The target is a nucleoside 2-deoxyribosyltransferase from Candidatus Pacearchaeota, or possibly one domain of it. The binder is a 78-residue minibinder made of two helices joined by a loop.

Target sequence: MKQPWIFKMDEKIFIGQAVTGCDFEKIKKESLEIINLLKEKGYHPYCTLCEADSFQSKTKKEKFKHAFNLIDKNDVFLAIVRNENKSEGMLIEIGYSLAKNKRIILMINKNVKNTYLPEMFDETIQFKDSEDLIDKIKELRLKW

Starting binder sequence: SKSIAELEREIARLEREIDRLAKEYDRAREEKKKHPVGSPKWLELTAQVKRVQKELNKLMDRWEEAVEELEEAKARAQ

Modelled complex:
Amino acid sequence: MKQPWIFKMDEKIFIGQAVTGCDFEKIKKESLEIINLLKEKGYHPYCTLCEADSFQSKTKKEKFKHAFNLIDKNDVFLAIVRNENKSEGMLIEIGYSLAKNKRIILMINKNVKNTYLPEMFDETIQFKDSEDLIDKIKELRLKW
Amino acid sequence: SKSIAELEREIARLEREIDRLAKEYDRAREEKKKHPVGSPKWLELTAQVKRVQKELNKLMDRWEEAVEELEEAKARAQ
């Protein structure tokens, strides 16, 4: 029995997220958990928050150039929006991903209300807290 | 509870429907590329992609349940 979508769980995922107004160490720990869960599902996730220290010391221009190159090489842009602070960096990356016709998926806290972002995404997934975000990642499907 | 044969038939039906919707998803995504981001047609196709994805997830949920049920049924038959 040959099921094309059963054996094609190898999508490359760029994770974009705002850290403004968040506990950075908590977000980094959560991001590492998300990375591990996505890898367990067979995906190839990438998150700049989990990069080596040499990346974290780059200028803003260098970080954007690096991010754009990675978005170009990835199949999916996964945005995580935890609060009303939708950093300039994340919005620029979303705009780039839209222009490059990437599959874009929004995971957004249900309490975030002042945004038109959901209209621009191929899939929108709401979550209520960190535990629910993790549950939603466990259920995420990127290939059919 | 359903028999092994019944579960196998249901799984086959689900797989055919999932394949059909996956092709619709891909076609809609390819058509989106032909329109300016944010244009009325682009937004319409994005809504279509969202609807198809929602139905795909529903079918995949049932498929996973049916596969688990089939594995359990086969184990009981040993």
């Amino acid at each position: 029995m040959k099921q094309p979508w059963i054996f094609k769980m190898d999508e490359k995922i760029f994770i974009g997220q705002a850290v403004t107004g968040c506990d950075f160490e908590k977000i980094k720990k959560e991001s590492l958990e998300i990375i591990n869960l996505l890898k367990e599902k067979g995906y190839h996730p990438y998150c700049t928050l989990c990069e080596a220290d040499s990346f974290q010391s780059k200028t803003k221009k260098e970080k954007f150039k690096h991010a754009f190159n990675l978005i170009d090489k990835n199949d999916v842009f996964l945005a995580i929006v935890r609060n009303e602070n939708k950093s300039e960096g994340m919005l620029i990356e979303i705009g780039y991903s839209l222009a490059k016709n990437k599959r874009i998926i929004l995971m957004i806290n249900k309490n975030v209300k002042n945004t038109y972002l959901p209209e621009m995404f191929d899939e929108t997934i709401q979550f209520k807290d960190s535990e629910d975000l993790i549950d939603k990642i466990k259920e995420l499907r990127l290939k059919w | 509870s359903k028999s092994i044969a019944e579960l196998e038939r249901e799984i086959a039906r689900l797989e055919r429907e999932i394949d059909r919707l996956a092709k619709e998803y891909d076609r809609a995504r390819e058509e989106k590329k032909k329109h300016p981001v944010g244009s009325p047609k682009w937004l319409e196709l994005t809504a279509q992609v969202k609807r198809v994805q929602k139905e795909l997830n529903k079918l995949m949920d049932r498929w996973e349940e049916a596969v688990e049920e089939l594995e359990e049924a086969k184990a009981r038959a040993q």

The site on the target combines helical residues (L98, P118, E119, M120), strand residues (R103, E123) and loop residues, including W5, N101, D122, R141 and W144. It thus mixes hydrophobic side chains with charges of both signs.

All structures and binding effects here are computed estimates, which only experiments could confirm. Each round alters the template, meaning the best design so far, and every substitution is in the binder.

## Round 1: Position 38

G38→D adds an acid to the binder's loop, where the glycine makes no lasting contact with the target. Our model estimates that this greatly diminishes binding.

The variant cannot be placed reliably on the target, and no lost contact accounts for that. Glycine allows backbone angles that other residues resist, so the loop may depend on it for its shape. The template is unchanged.

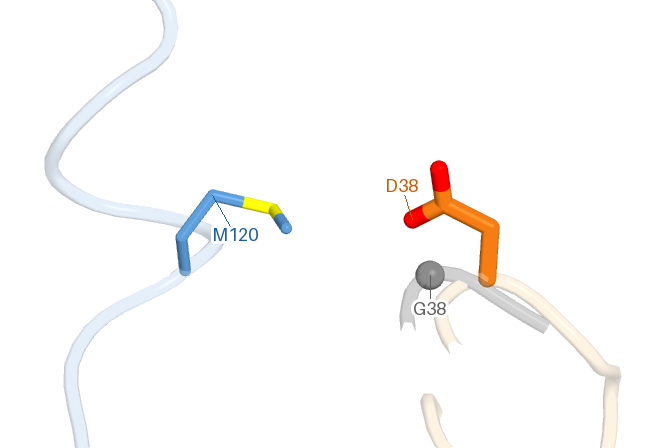
G38→D overlaid on the template's pose near target M120, with the old side chain gray, the new one orange and target residues blue. Here and below, any dashes link polar atoms that lie close in one sampled model; some don't hold up in repeat predictions, and the text doesn't count them.

## Round 2: Positions 38, 53 and 57

G38→F, Q53→Y and N57→F introduce three aromatic rings. In helix 2, Q53 hydrogen-bonds to target R103 and E123 and rests against E123 and W144, while N57 only grazes E123, R141 and W144. With these substitutions, the predicted complex seems far more loosely bound.

No dependable binding arrangement emerges, and the set is dropped. The rings may crowd a polar patch, or losing the loop glycine may be enough, but their effects cannot be separated.

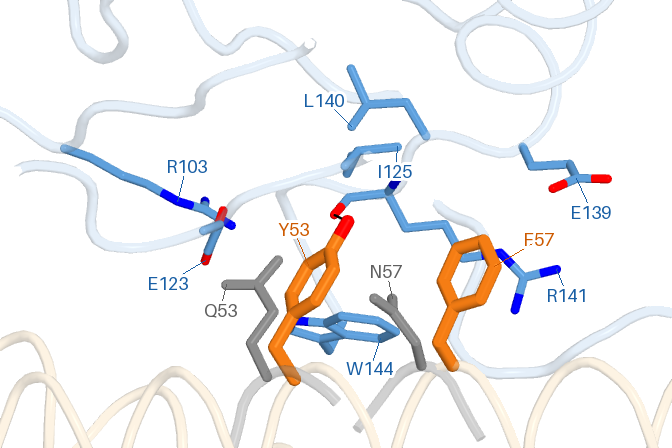
Q53→Y and N57→F among target residues including R103, E123, R141 and W144.

## Round 3: Position 43

L43→E replaces a helix 2 leucine that brushes target E119. This is predicted to render the binder less potent at binding the target.

The variant's position on the target is uncertain. Repulsion between the new glutamate and E119 is a plausible cause, so even a marginal contact can deserve a charge check. L43 stays.

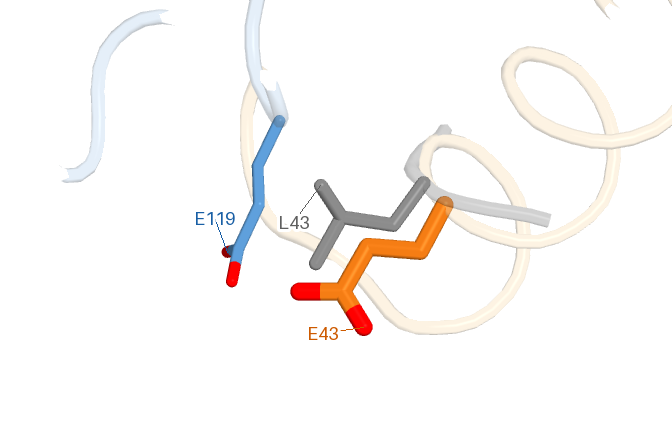
L43→E overlaid on the template's pose beside target E119.

## Round 4: Position 32

K32→E reverses the charge of a helix 1 lysine that forms a salt bridge with target D122. Our model estimates a large loss of binding.

It finds no convincing way to seat this variant. The substitution probably costs twice, removing an attraction and setting one acid against another. The template keeps K32.

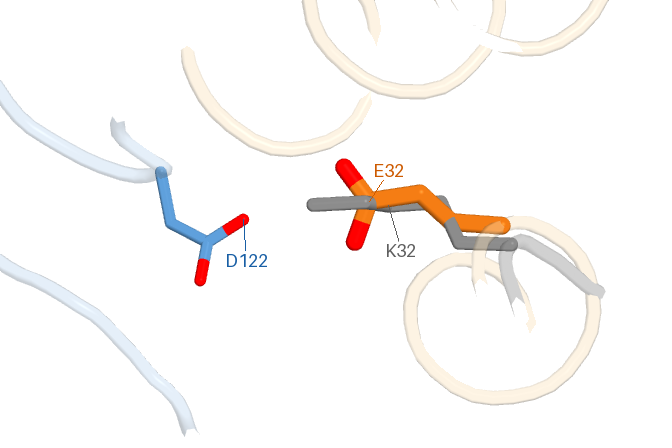
K32→E overlaid on the template's pose beside target D122.

## Round 5: Position 37

V37→I slightly enlarges a loop residue that lies against target L98. With it, the modelled complex seems about as tightly bound.

I37 meets the same leucine, and elsewhere binder W63 picks up a contact with target Q3. Both valine and isoleucine are branched and hydrophobic, and the extra carbon apparently adds little. V37 remains.

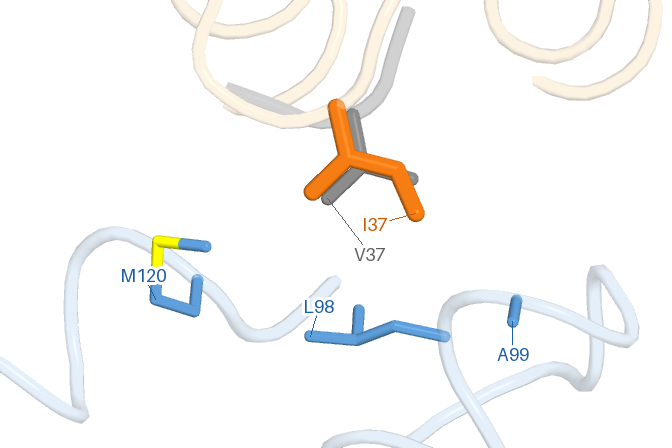
V37→I near target L98, A99 and M120.

## Round 6: Position 33

K33→L removes the charge from a helix 1 residue that leans on target N101. This leaves the binder neither clearly more nor less potent in the prediction.

L33 also touches N101, suggesting that the contact needs only a stretch of hydrocarbon, which either side chain supplies. The template retains K33.

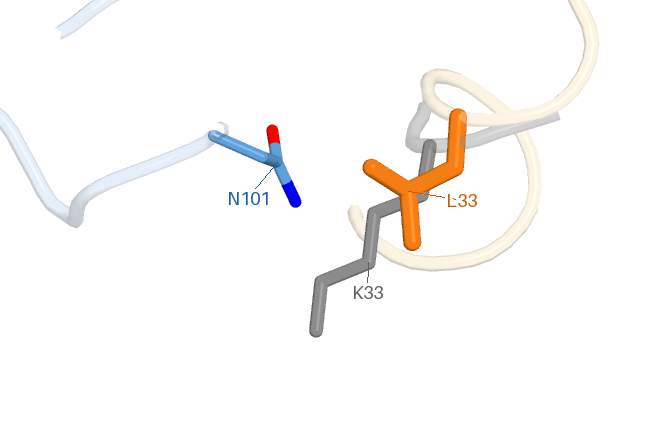
K33→L next to target N101.

## Round 7: Position 60

M60→E puts an acid in helix 2, where the methionine nestles against target W5, R141 and W144. Our model estimates that this boosts binding.

E60 keeps only the contact with R141. Elsewhere, binder N57 gains a hydrogen bond to target E123, and binder W63 reaches target Q3. An acid beside an arginine is chemically sensible, but no salt bridge from E60 appears in this structure, so the benefit may come from the helix settling differently. This variant becomes the template.

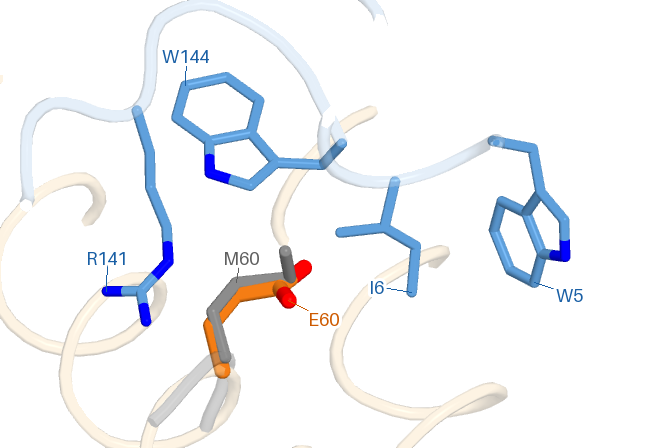
M60→E among target W5, I6, R141 and W144.

## Round 8: Position 57

N57→L exchanges the asparagine that now hydrogen-bonds to target E123 for a hydrophobic residue of similar size. With it, the predicted complex seems much more loosely bound.

The variant has no well-defined placement. Leucine cannot donate a hydrogen bond and may leave the E123 carboxylate covered without a partner. The phenylalanine in round 2 would share that problem, although it was not tested alone. N57 is kept.

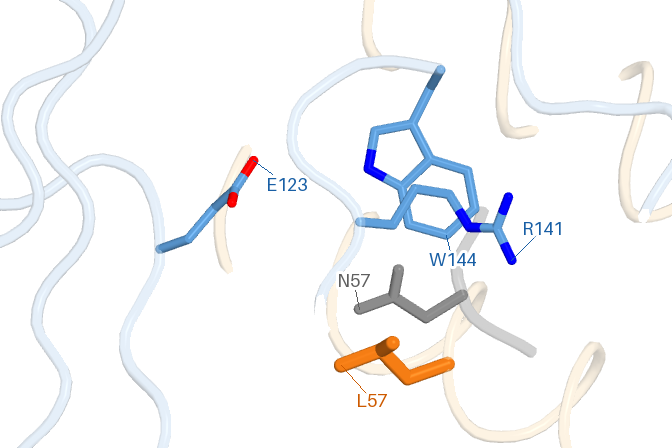
N57→L near target E123, R141 and W144.

## Round 9: Position 50

K50→T shortens a helix 2 residue that hydrogen-bonds to target T124 and to the backbone of P118 and F121. This is expected to render the binder far less potent.

The model cannot settle on how the variant binds. Threonine is probably too short to reach those backbone groups, and its branching also suits a helix poorly. The template stands.

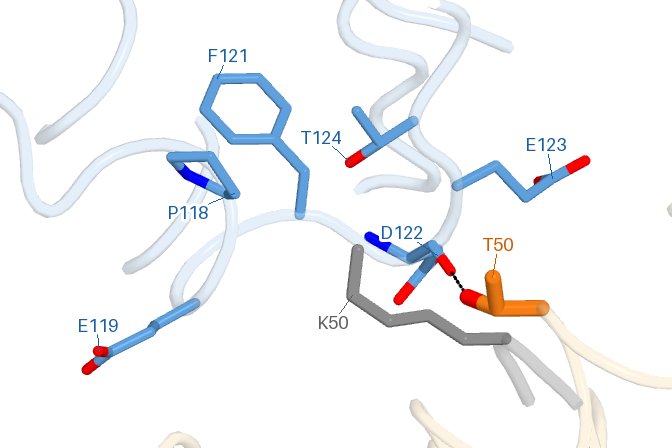
K50→T facing target P118, E119 and F121 through T124.

## Round 10: Position 60

E60→R reverses the charge of the residue resting against target R141. Our model estimates that binding hardly changes.

R60 touches W5 and R141, bringing like charges close together, and binder W63 loses its contact with target Q3. The added packing may offset the repulsion. Since arginine does about as well as glutamate, negative charge alone is unlikely to explain the gain over methionine. E60 stays.

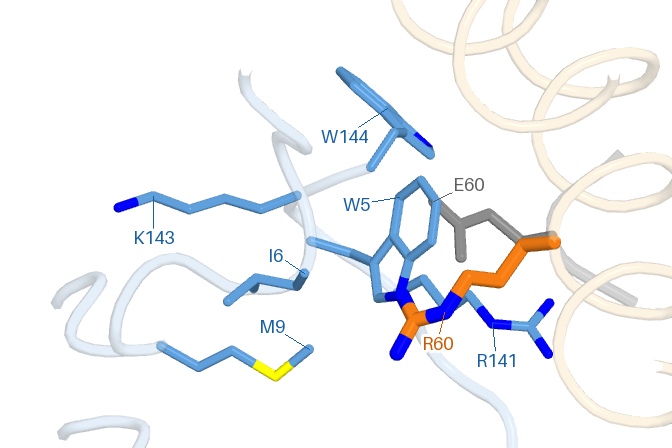
E60→R among target residues including W5, R141, K143 and W144.

## Round 11: Position 50

K50→Q places a neutral amide where the lysine bonds to target T124 and the backbone of P118 and F121. With it, the modelled complex seems more tightly bound.

Q50 preserves the backbone hydrogen bonds, gives up T124 and settles against D122. Taken with the threonine result, this suggests that the position needs a long hydrogen-bond donor more than a charge. Glutamine may also be less costly to shield from water than lysine. Q50 joins E60 in the template.

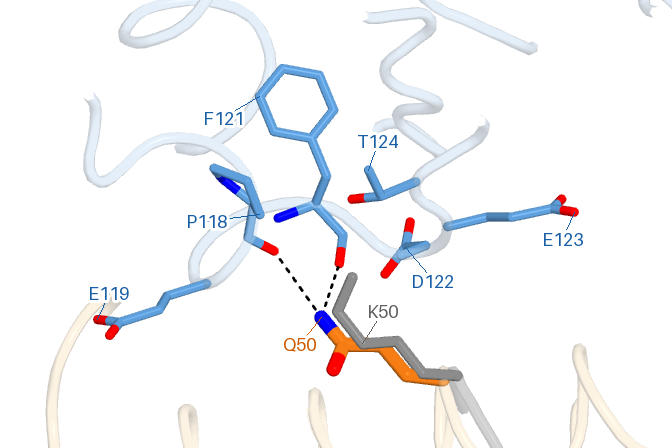
K50→Q facing target P118, E119 and F121 through T124.

## Round 12: Position 67

V67→D adds an acid late in helix 2, where the valine has no persistent target contact. The binder's predicted potency is essentially unchanged.

D67 likewise stays clear of the target, which probably explains the indifference. It is not carried forward.

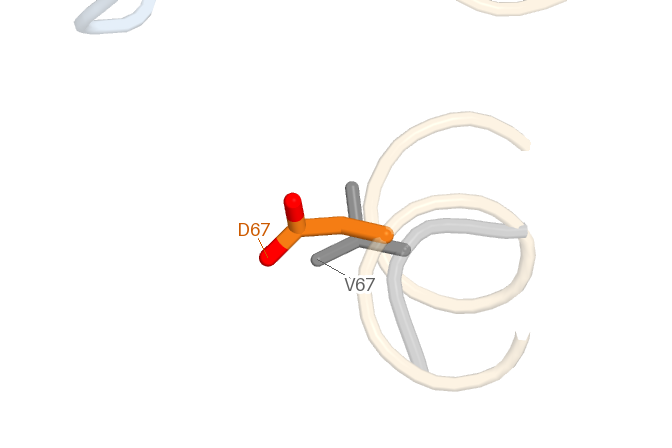
V67→D, with no target residue close enough to be drawn.

## Round 13: Positions 15, 33 and 37

E15→V, K33→S and V37→R span helix 1 and the loop. In the template, E15 skims target M1 and K2, K33 touches N101, and V37 lies against L98. Our model estimates that the combination sharply diminishes binding.

No trustworthy complex is obtained, and the template is retained. Arginine may be a poor partner for hydrophobic L98, and serine may fall short of N101, but no single substitution can be blamed.

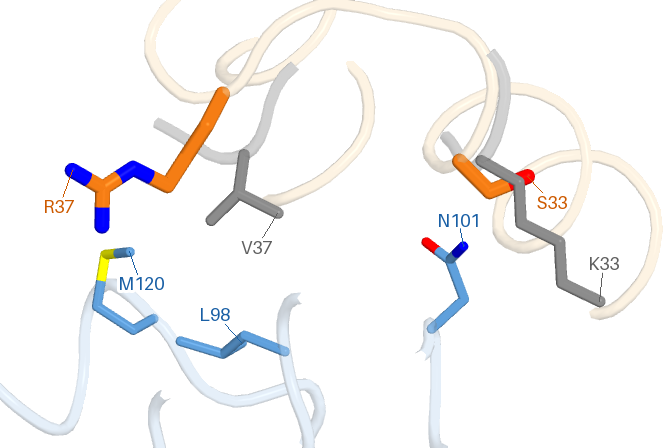
V37→R and K33→S overlaid on the template's pose near target L98, N101 and M120.

## Round 14: Positions 32, 46 and 56

K32→P, T46→V and L56→F alter both helices. K32 pairs with target D122, T46 lightly touches E119, M120 and F121, and L56 sits against W144. With these substitutions, the predicted complex seems far more loosely bound.

The binding geometry is unresolved, and all three are discarded. Proline removes the salt bridge and tends to break helices, making it a natural suspect, though the other two may contribute.

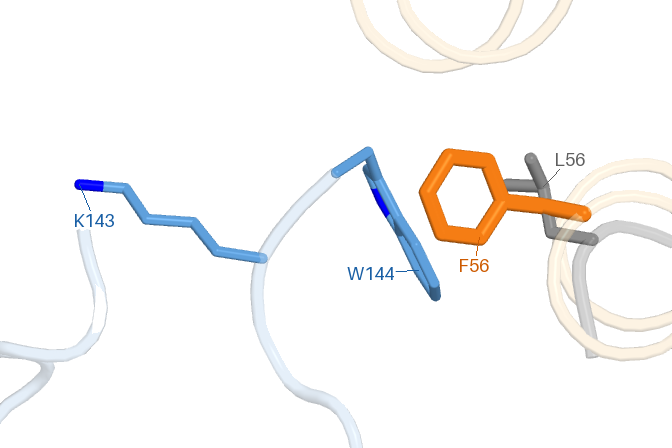
L56→F overlaid on the template's pose near target K143 and W144.

## Round 15: Position 36

P36→G swaps a rigid loop residue, which has no regular contact with the target, for a flexible one. This is predicted to leave the binder about as potent as before.

G36 makes no lasting contact either. The loop appears more tolerant here than at position 38, although neither position holds on to the target. P36 remains.

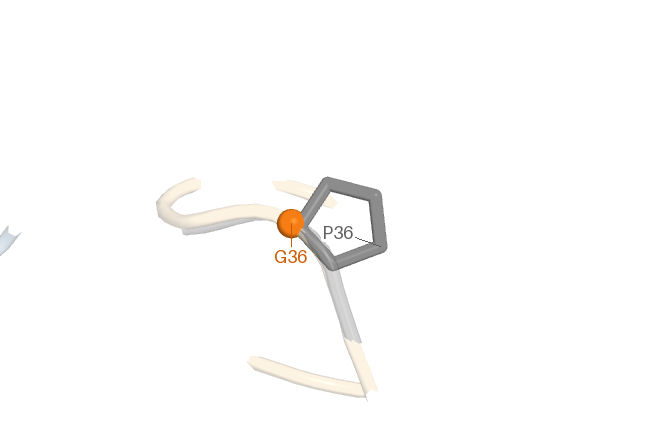
P36→G, with no target residue near enough to be shown.

## Round 16: Positions 25, 26 and 29

Y25→R, D26→N and R29→F remodel part of helix 1. Y25 hydrogen-bonds to target R103, and D26 has no stable contact. R29 hydrogen-bonds to the N101 backbone, lies along R103 and forms a salt bridge with D122. Our model estimates that the three together boost binding.

R25 now rests on W144, N26 grazes it, and F29 fits against K102, R103, D122 and W144. Binder A22 loses its contact with W144, and binder Q53 loses its hydrogen bond to R103. Broader packing may outweigh the lost polar bonds, since an aromatic ring suits both tryptophan and the hydrocarbon portions of lysine and arginine. The credit belongs to the group, and all three enter the template.

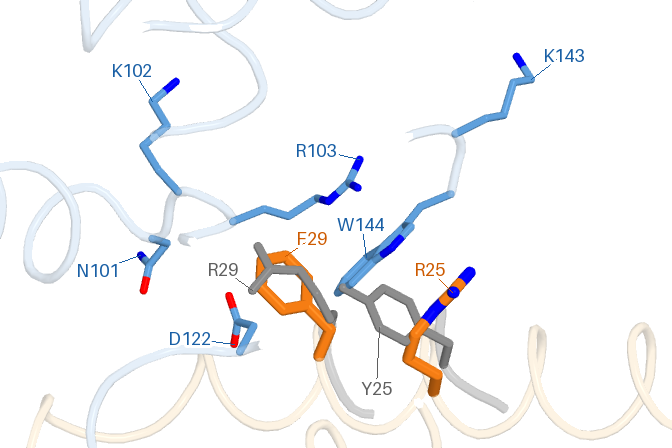
R29→F and Y25→R among target N101, K102, R103, D122, K143 and W144.

## What the predictions favor

The best design carries Y25→R, D26→N, R29→F, K50→Q and M60→E. It is predicted to bind far better than the starting design, with a confidently modelled interface.

Final binder sequence: SKSIAELEREIARLEREIDRLAKERNRAFEEKKKHPVGSPKWLELTAQVQRVQKELNKLEDRWEEAVEELEEAKARAQ

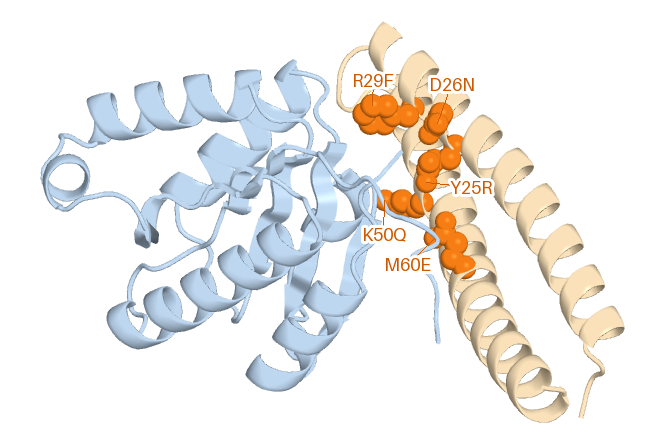
The whole final complex, with the target pale blue, the binder pale orange and side chains that differ from the start as orange spheres.

The predictions favor specific polar partners along the target's 118–123 stretch: a long donor such as glutamine at binder position 50 for the P118 and F121 backbone, asparagine at 57 for E123, and a positive charge at 32 for D122. In the final model, binder E60, D61 and E64 all form salt bridges with target R141, although position 60 also tolerates arginine.

Packing completes the interface. Binder F29 and R25, favored as a set with N26, cover target W144. Valine or isoleucine at 37 meets target L98. Binder W42 lies on target L98 and M120, and binder W63 on target W5, though neither tryptophan was varied.

The predictions argue against acids at binder positions 32 and 43, near target D122 and E119, and against a short side chain at 50 or a hydrophobic one at 57. They also favor leaving the loop glycine at 38 in place.